A binder to this site on a HEPN domain-containing protein from Betaproteobacteria faced a mixed chemical problem. Several acidic side chains lay close to an arginine and to patches of nonpolar surface, and covering any charged group costs it water that a partner must replace.

Target sequence: MKSALDLARRYLELADRDIVAFSKMKDDPDFHATTTCFHAQQGIEKCLKAVLVLHGIAFRKTHDLDELVDLLIARQIPHPFESTTLSVMNPYAVLLRYEDIEFAGVTPAEADKIVALVRRWAGEVVK

Starting binder, a 114-residue nanobody: QVQLVESGGGLVQAEGSLRLSCLVSGDLFSTSKLGWYRQAPGKQREFVARIWPDGDTFYADSVRGRFTISKDNSKKTLYLQMGSLQPEDTAVYYCRLKSYLGYWGQGTQVTVSS

This is the structural model for those sequences.
Amino acid sequence: MKSALDLARRYLELADRDIVAFSKMKDDPDFHATTTCFHAQQGIEKCLKAVLVLHGIAFRKTHDLDELVDLLIARQIPHPFESTTLSVMNPYAVLLRYEDIEFAGVTPAEADKIVALVRRWAGEVVK
Amino acid sequence: QVQLVESGGGLVQAEGSLRLSCLVSGDLFSTSKLGWYRQAPGKQREFVARIWPDGDTFYADSVRGRFTISKDNSKKTLYLQMGSLQPEDTAVYYCRLKSYLGYWGQGTQVTVSS
């Protein structure tokens, strides 16, 4: 393994692939909002993992953003969002395939604000 | 379909103990992540403890060593044993069940007097 910083930078690199995809899709009506927001969720997830790895915090294989944020809270790592701010993005990781429960989704514009907040924070932490 | 009902809260003196319970309806109990969160007046809701389906546990640093999360699959009940309570532990405590969707209880008040 390379350094924790090297691994954290790798996670940010992967996050940026999803964030670029999201950015190209968010204003294009030919994409369903669910598909667009999937990439937003993936970008956020990888940003969280980048910061956790930088701090040497192990995490289980998961797409659950709340679980990742709980680790930040439990280890008192500064972050600019509330414990449930990211919860609205969780369904996009898995819902399309299986669950028939409706959920109050976010618009791509709302997702964009969350992505920007999380990416900026992760970039400031993982230099 | 899933309902969570917390109980066991109350007023206790500092250094005291309380045991919270959370009864869960439905079939998701044994296969879901379960946890306790708390929210003090004027503060954000914060993570307290989690237990995974395999029994693995994780605690916030602020409660590690003082609180113990456990569960009983046959009774579909989640527990939080709280020891060495301090005024800073005063909050509404919520249980949560997380599968694909997250479900919250209504909360139970814990008040720790000095």

Both chains were numbered sequentially, without an antibody numbering scheme. Every structure and outcome came from a prediction model, with no laboratory measurement. Each mutant was made from the best design so far and compared with it.

After glycine was put in place of Arg50 in the binder's CDR2, the first mutant was predicted to bind far more loosely. Arg50 had lain against the target's helical Glu67 and Asp70 and formed a salt bridge with the latter. Glycine could supply neither charge nor bulk, which probably explained why no reliable binding position emerged. The starting design was retained.

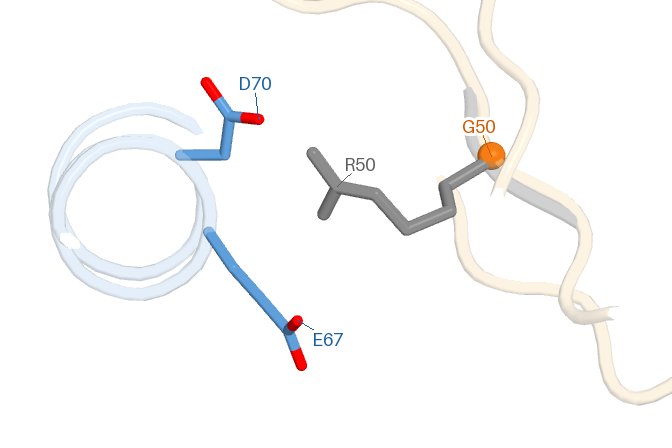
Glycine in place of Arg50, overlaid on the earlier pose near target Glu67 and Asp70, with the old side chain in gray, the new residue in orange and the target in blue. Only one of the repeated predictions is pictured each time, with dashes for its possible hydrogen bonds; the discussion ignores those that don't recur across predictions.

Proline in place of Asp54, also in CDR2, rendered the binder much less potent in the prediction. Asp54 had paired with Arg60 on a target loop, and the mutant could not be placed with confidence. Proline removed the charge and may also have strained the backbone. The change was dropped.

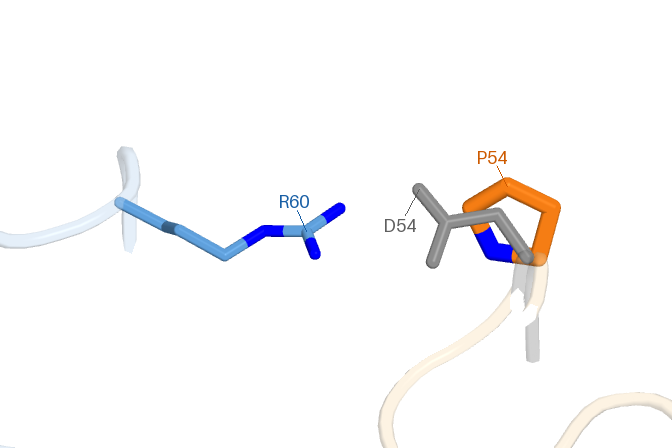
Proline in place of Asp54, overlaid on the earlier pose near target Arg60.

The computed effect of leucine in place of Phe58 (CDR2), together with isoleucine in place of Tyr100 (CDR3), was about neutral. Leu58 covered target Leu71 and Ala74 as phenylalanine had, while position 100 kept target Tyr98 and traded Val94 for Ile101. Small gains and losses appeared elsewhere. Aliphatic side chains seemed adequate on these nonpolar surfaces, but the starting design remained the best.

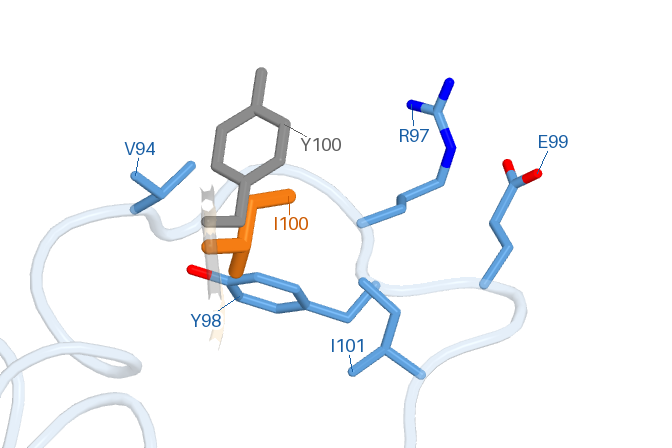
Isoleucine in place of Tyr100, with target Val94, Tyr98 and Ile101.

A mutant with serine in place of Lys98 and isoleucine in place of Tyr100, both in CDR3, was judged stabilizing for the modelled complex. Lys98 had formed salt bridges with target Asp64 and Asp66, whereas serine only grazed Asp64. Ile100 added target Pro91 and Ile101 to the Val94 and Tyr98 that tyrosine had covered, and the binder's Lys33 settled against Asp64. Broader nonpolar contact may have outweighed the lost charge pairs, although neither change was tested alone. This became the best design so far.

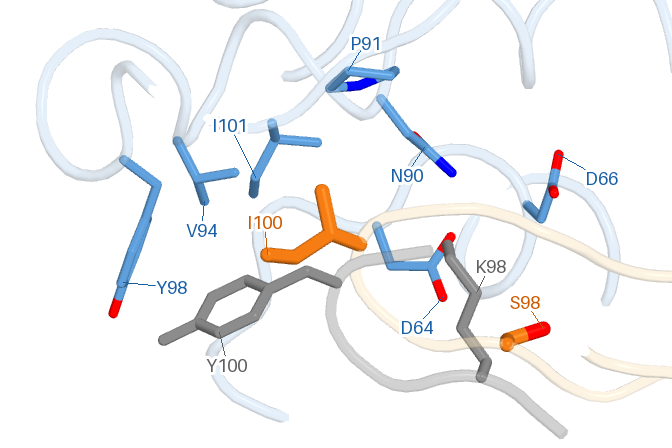
Serine in place of Lys98 and isoleucine in place of Tyr100, with target Asp64, Asp66, Pro91, Val94, Tyr98 and Ile101.

By the model's reckoning, histidine in place of Lys33 (CDR1) with valine in place of Asp54 gave a far weaker binder. Lys33 had bridged target Asp64 and Glu67, and Asp54 had paired with target Arg60. Histidine is shorter than lysine and mostly uncharged, and valine is nonpolar, so either could have caused the uncertain placement that followed. Neither was kept.

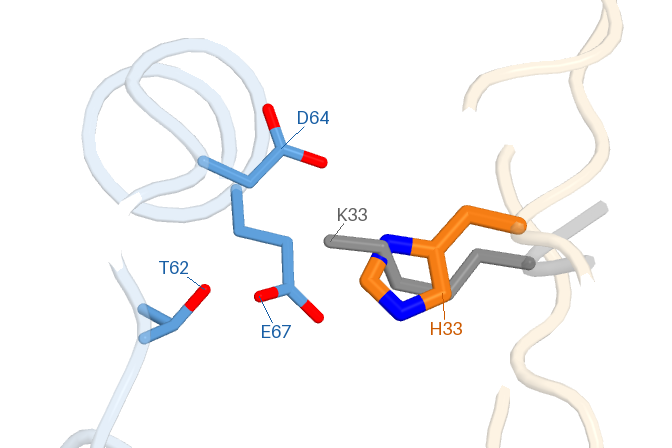
Histidine in place of Lys33, with target Thr62, Asp64 and Glu67.

With asparagine in place of Asp54, valine in place of Asp56 and histidine in place of Ser98, the binder was expected to hold much less tightly. Both CDR2 aspartates had formed salt bridges with target Arg60, while Ser98 had made little contact. No dependable complex was modelled, plausibly because the arginine lost both partners, though histidine may have contributed. The mutant was discarded.

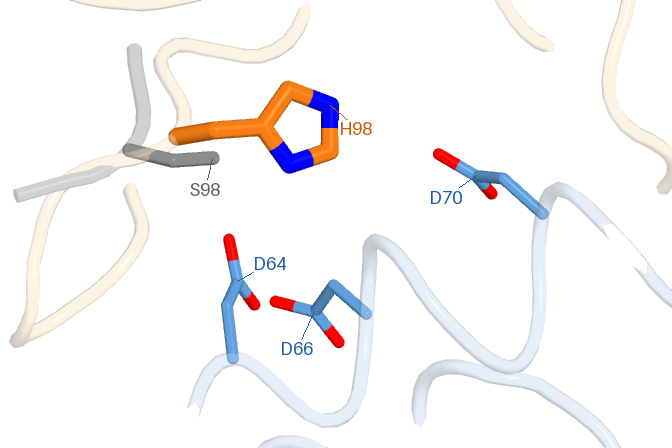
Histidine in place of Ser98, with target Asp64, Asp66 and Asp70.

Tyrosine in place of Arg96, glycine in place of Ser98 and leucine in place of Ile100 sharply lowered predicted potency. These CDR3 changes removed the charge that paired with target Asp66 and reshaped the side chain on the target's Pro91 patch. The binder found no clear position. The lost salt bridge was a likely cause, but it was not isolated, and all three changes were dropped.

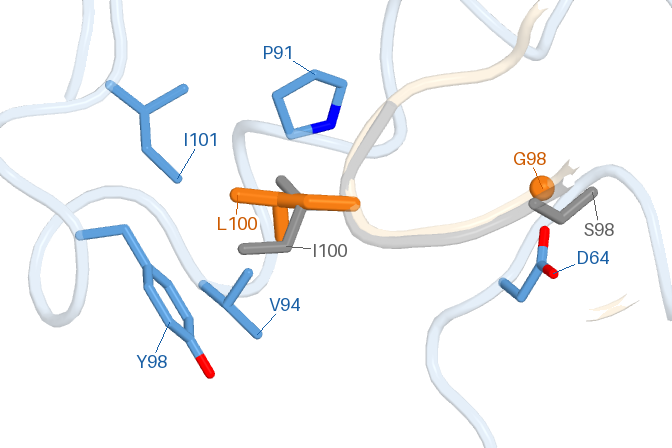
Leucine in place of Ile100 and glycine in place of Ser98, with target Asp64, Pro91, Val94, Tyr98 and Ile101.

The modelled effect of tyrosine in place of Phe58 with threonine in place of Arg96 was strongly detrimental. Tyrosine added a hydroxyl to the ring that had rested on target Leu71 and Ala74, and threonine could not replace the salt bridge to target Asp66. The pose was again unreliable, consistent with a need for positive charge at position 96. The pair was not kept.

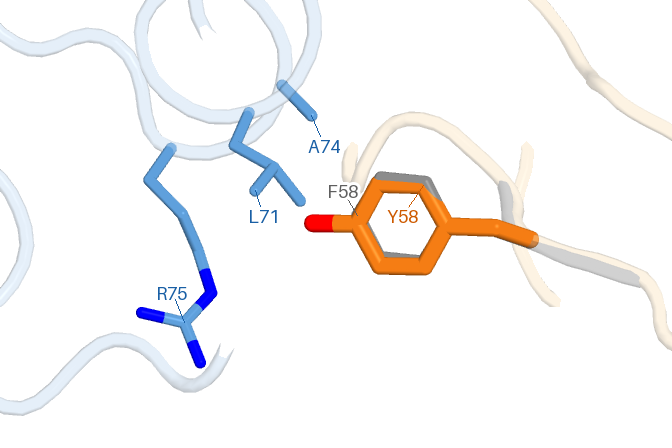
Tyrosine in place of Phe58, overlaid on the earlier pose near target Leu71, Ala74 and Arg75.

Asparagine in place of Asp56 was computed to destabilize binding. The salt bridge to target Arg60 dwindled to a marginal contact, and the binder's Arg50 no longer lay against target Asp70. Because asparagine nearly matches aspartate in shape, the charge itself appeared to matter. Asp56 was retained.

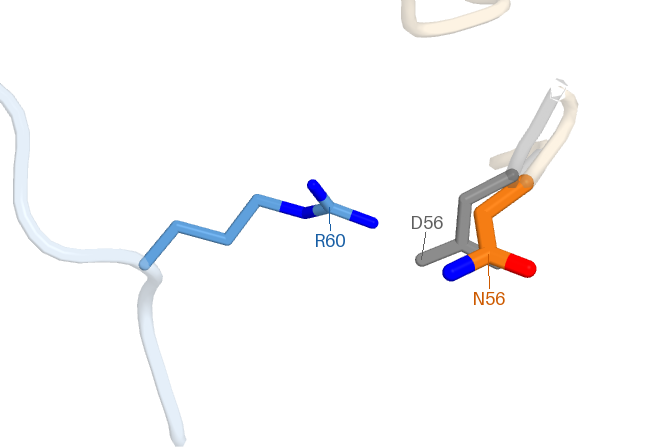
Asparagine in place of Asp56, with target Arg60.

The model rated the mutant with lysine in place of Trp52, in CDR2, a much weaker binder. The tryptophan ring had rested against target Arg60 and Glu67, and without it the placement became uncertain. Lysine offered no flat surface and may have been repelled by the arginine, despite the nearby glutamate. It was not adopted.

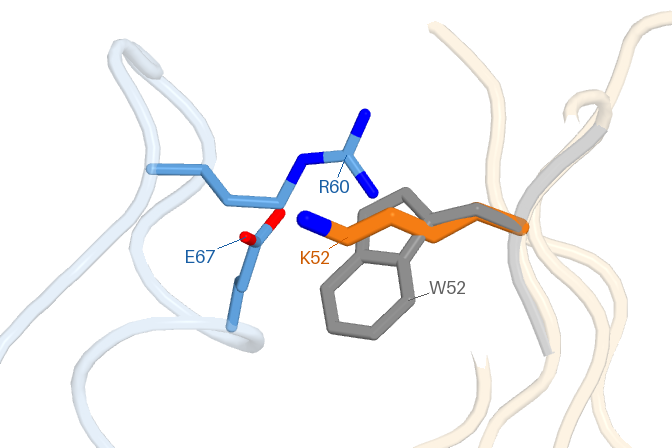
Lysine in place of Trp52, overlaid on the earlier pose near target Arg60 and Glu67.

After leucine was put in place of Arg50, predicted binding was far looser. Leucine made no lasting contact where arginine had engaged target Glu67 and Asp70, and the binder's Lys33 shifted its packing from Asp64 to Glu67. Nonpolar bulk thus seemed no substitute for a long cation between these acids. Arg50 stayed.

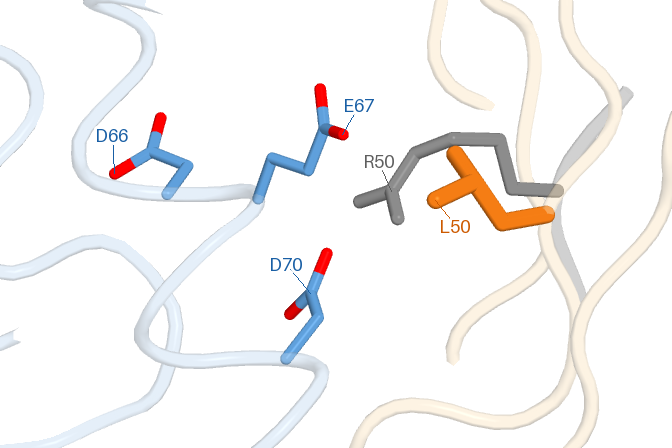
Leucine in place of Arg50, with target Asp66, Glu67 and Asp70.

Glycine in place of Arg50, glycine in place of Tyr59 (CDR2) and lysine in place of Leu101 (CDR3) left the binder less potent in the model. Gly50 and Lys101 lost their hold on the target, the latter giving up Pro91 and Phe103, while position 59 still only brushed target Ala74. The binder's Lys33 exchanged its salt bridges to Asp64 and Glu67 for one to Asp70. That shift may have partly covered for the arginine, since the penalty was milder than for Gly50 alone, though on a different background. The mutant was set aside.

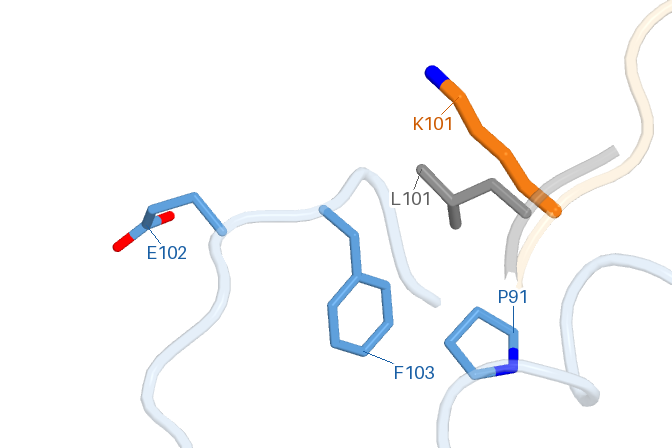
Lysine in place of Leu101, with target Pro91, Glu102 and Phe103.

The predicted effect of serine in place of Asp56, valine in place of Phe58 and phenylalanine in place of Ile100 was severely detrimental. The changes removed a charged partner of target Arg60, shrank the side chain over Leu71 and Ala74, and returned a ring to the Pro91 patch. No trustworthy pose remained to separate their contributions, and none was carried forward.

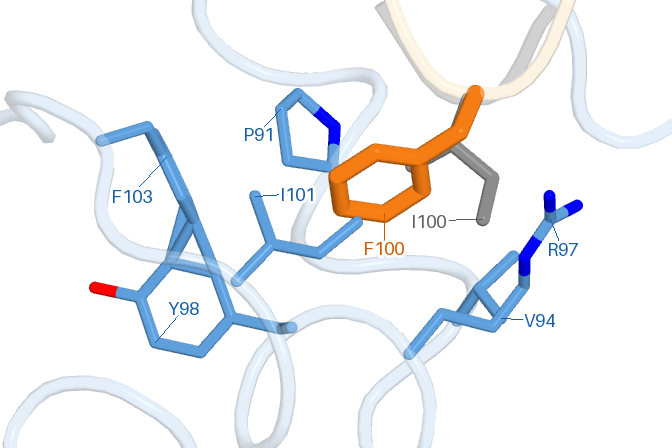
Phenylalanine in place of Ile100, with target Pro91, Val94, Tyr98, Ile101 and Phe103.

Tyrosine in place of Trp52, histidine in place of Tyr59 and lysine in place of Arg96 were together predicted to stabilize binding. Tyr52 kept a ring against target Arg60 and Glu67 and added a hydrogen bond to Glu67. Lys96 preserved the salt bridge to target Asp66, His59 made no persistent contact, and the binder's Asp61 regained a salt bridge with target Arg75. The added polar contacts may have helped, but no single change could be credited. This became the best design so far.

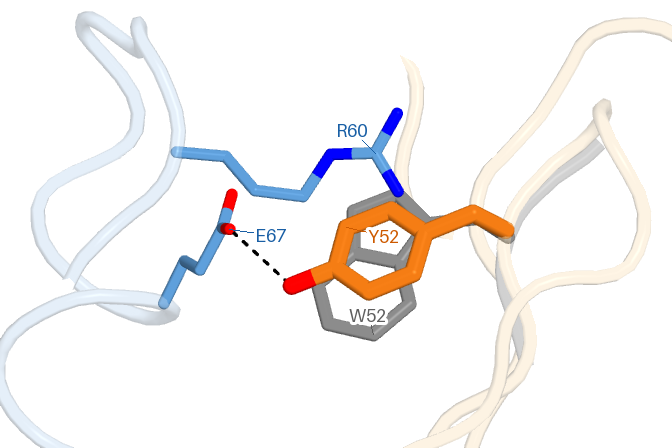
Tyrosine in place of Trp52, with target Arg60 and Glu67.

By the model's estimate, glutamate in place of Phe58 made a stronger binder. The side chain left target Leu71 and Ala74 to form a salt bridge with Arg60, despite approaching the like-charged Glu67. The binder's Tyr52 now hydrogen-bonded to Arg60, and its framework Gln44 engaged target Ile73 and His79. These gains apparently outweighed some lost packing on Ala74, Asp70 and Glu67. The mutant became the best design so far.

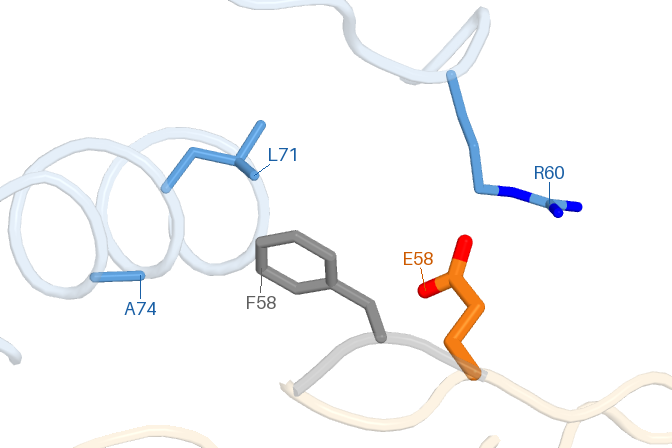
Glutamate in place of Phe58, with target Arg60, Leu71 and Ala74.

With arginine in place of Lys33 and phenylalanine in place of Tyr52, the binder was expected to bind far more loosely. Arg33 kept the salt bridges to target Asp64 and Glu67, and Phe52 still lay against target Arg60 but lost the hydrogen bond. The missing hydroxyl or the bulkier cation could have been responsible, though these modest contact differences did not explain so large a drop. Neither change was kept.

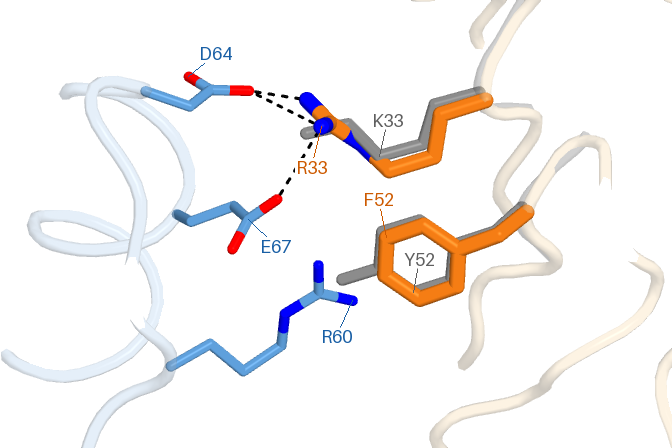
Arginine in place of Lys33 and phenylalanine in place of Tyr52, with target Arg60, Asp64 and Glu67.

The best design overall carried Tyr52, Glu58, His59, Lys96, Ser98 and Ile100. It was predicted to bind far better than the starting nanobody, with a confidently modelled interface.

Final sequence: QVQLVESGGGLVQAEGSLRLSCLVSGDLFSTSKLGWYRQAPGKQREFVARIYPDGDTEHADSVRGRFTISKDNSKKTLYLQMGSLQPEDTAVYYCKLSSILGYWGQGTQVTVSS

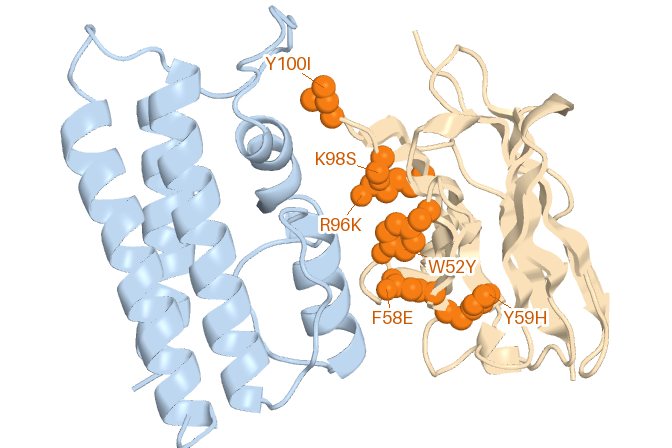
The final complex, with the target in pale blue, the binder in pale orange and the side chains that differ from the start as orange spheres.

The predictions favored a binder that met the target's acids with well-placed cations: Lys33 for Asp64 and Glu67, Arg50 for Asp70, and lysine or arginine at position 96 for Asp66. A further cation at position 98 appeared dispensable. Target Arg60 was best served by acidic partners and an aromatic ring, supplied in the final model by Glu58 and the hydrogen-bonding Tyr52. Asp54 and Asp56 were not among the final contacts, but every mutant that replaced either had fared worse. Aliphatic Ile100 and Leu101 suited the target's Pro91, Ile101 and Phe103, while framework Tyr37, Phe47 and Gln44 added contacts at target Asp70, Ile73 and His79. The predictions argued against small or nonpolar residues at position 50, lysine at 52, proline at 54 and loss of charge at 56. With less certainty, since the changes came in combination, they also disfavored replacing Lys33, neutralizing position 96, charging position 101 and removing the Tyr52 hydroxyl.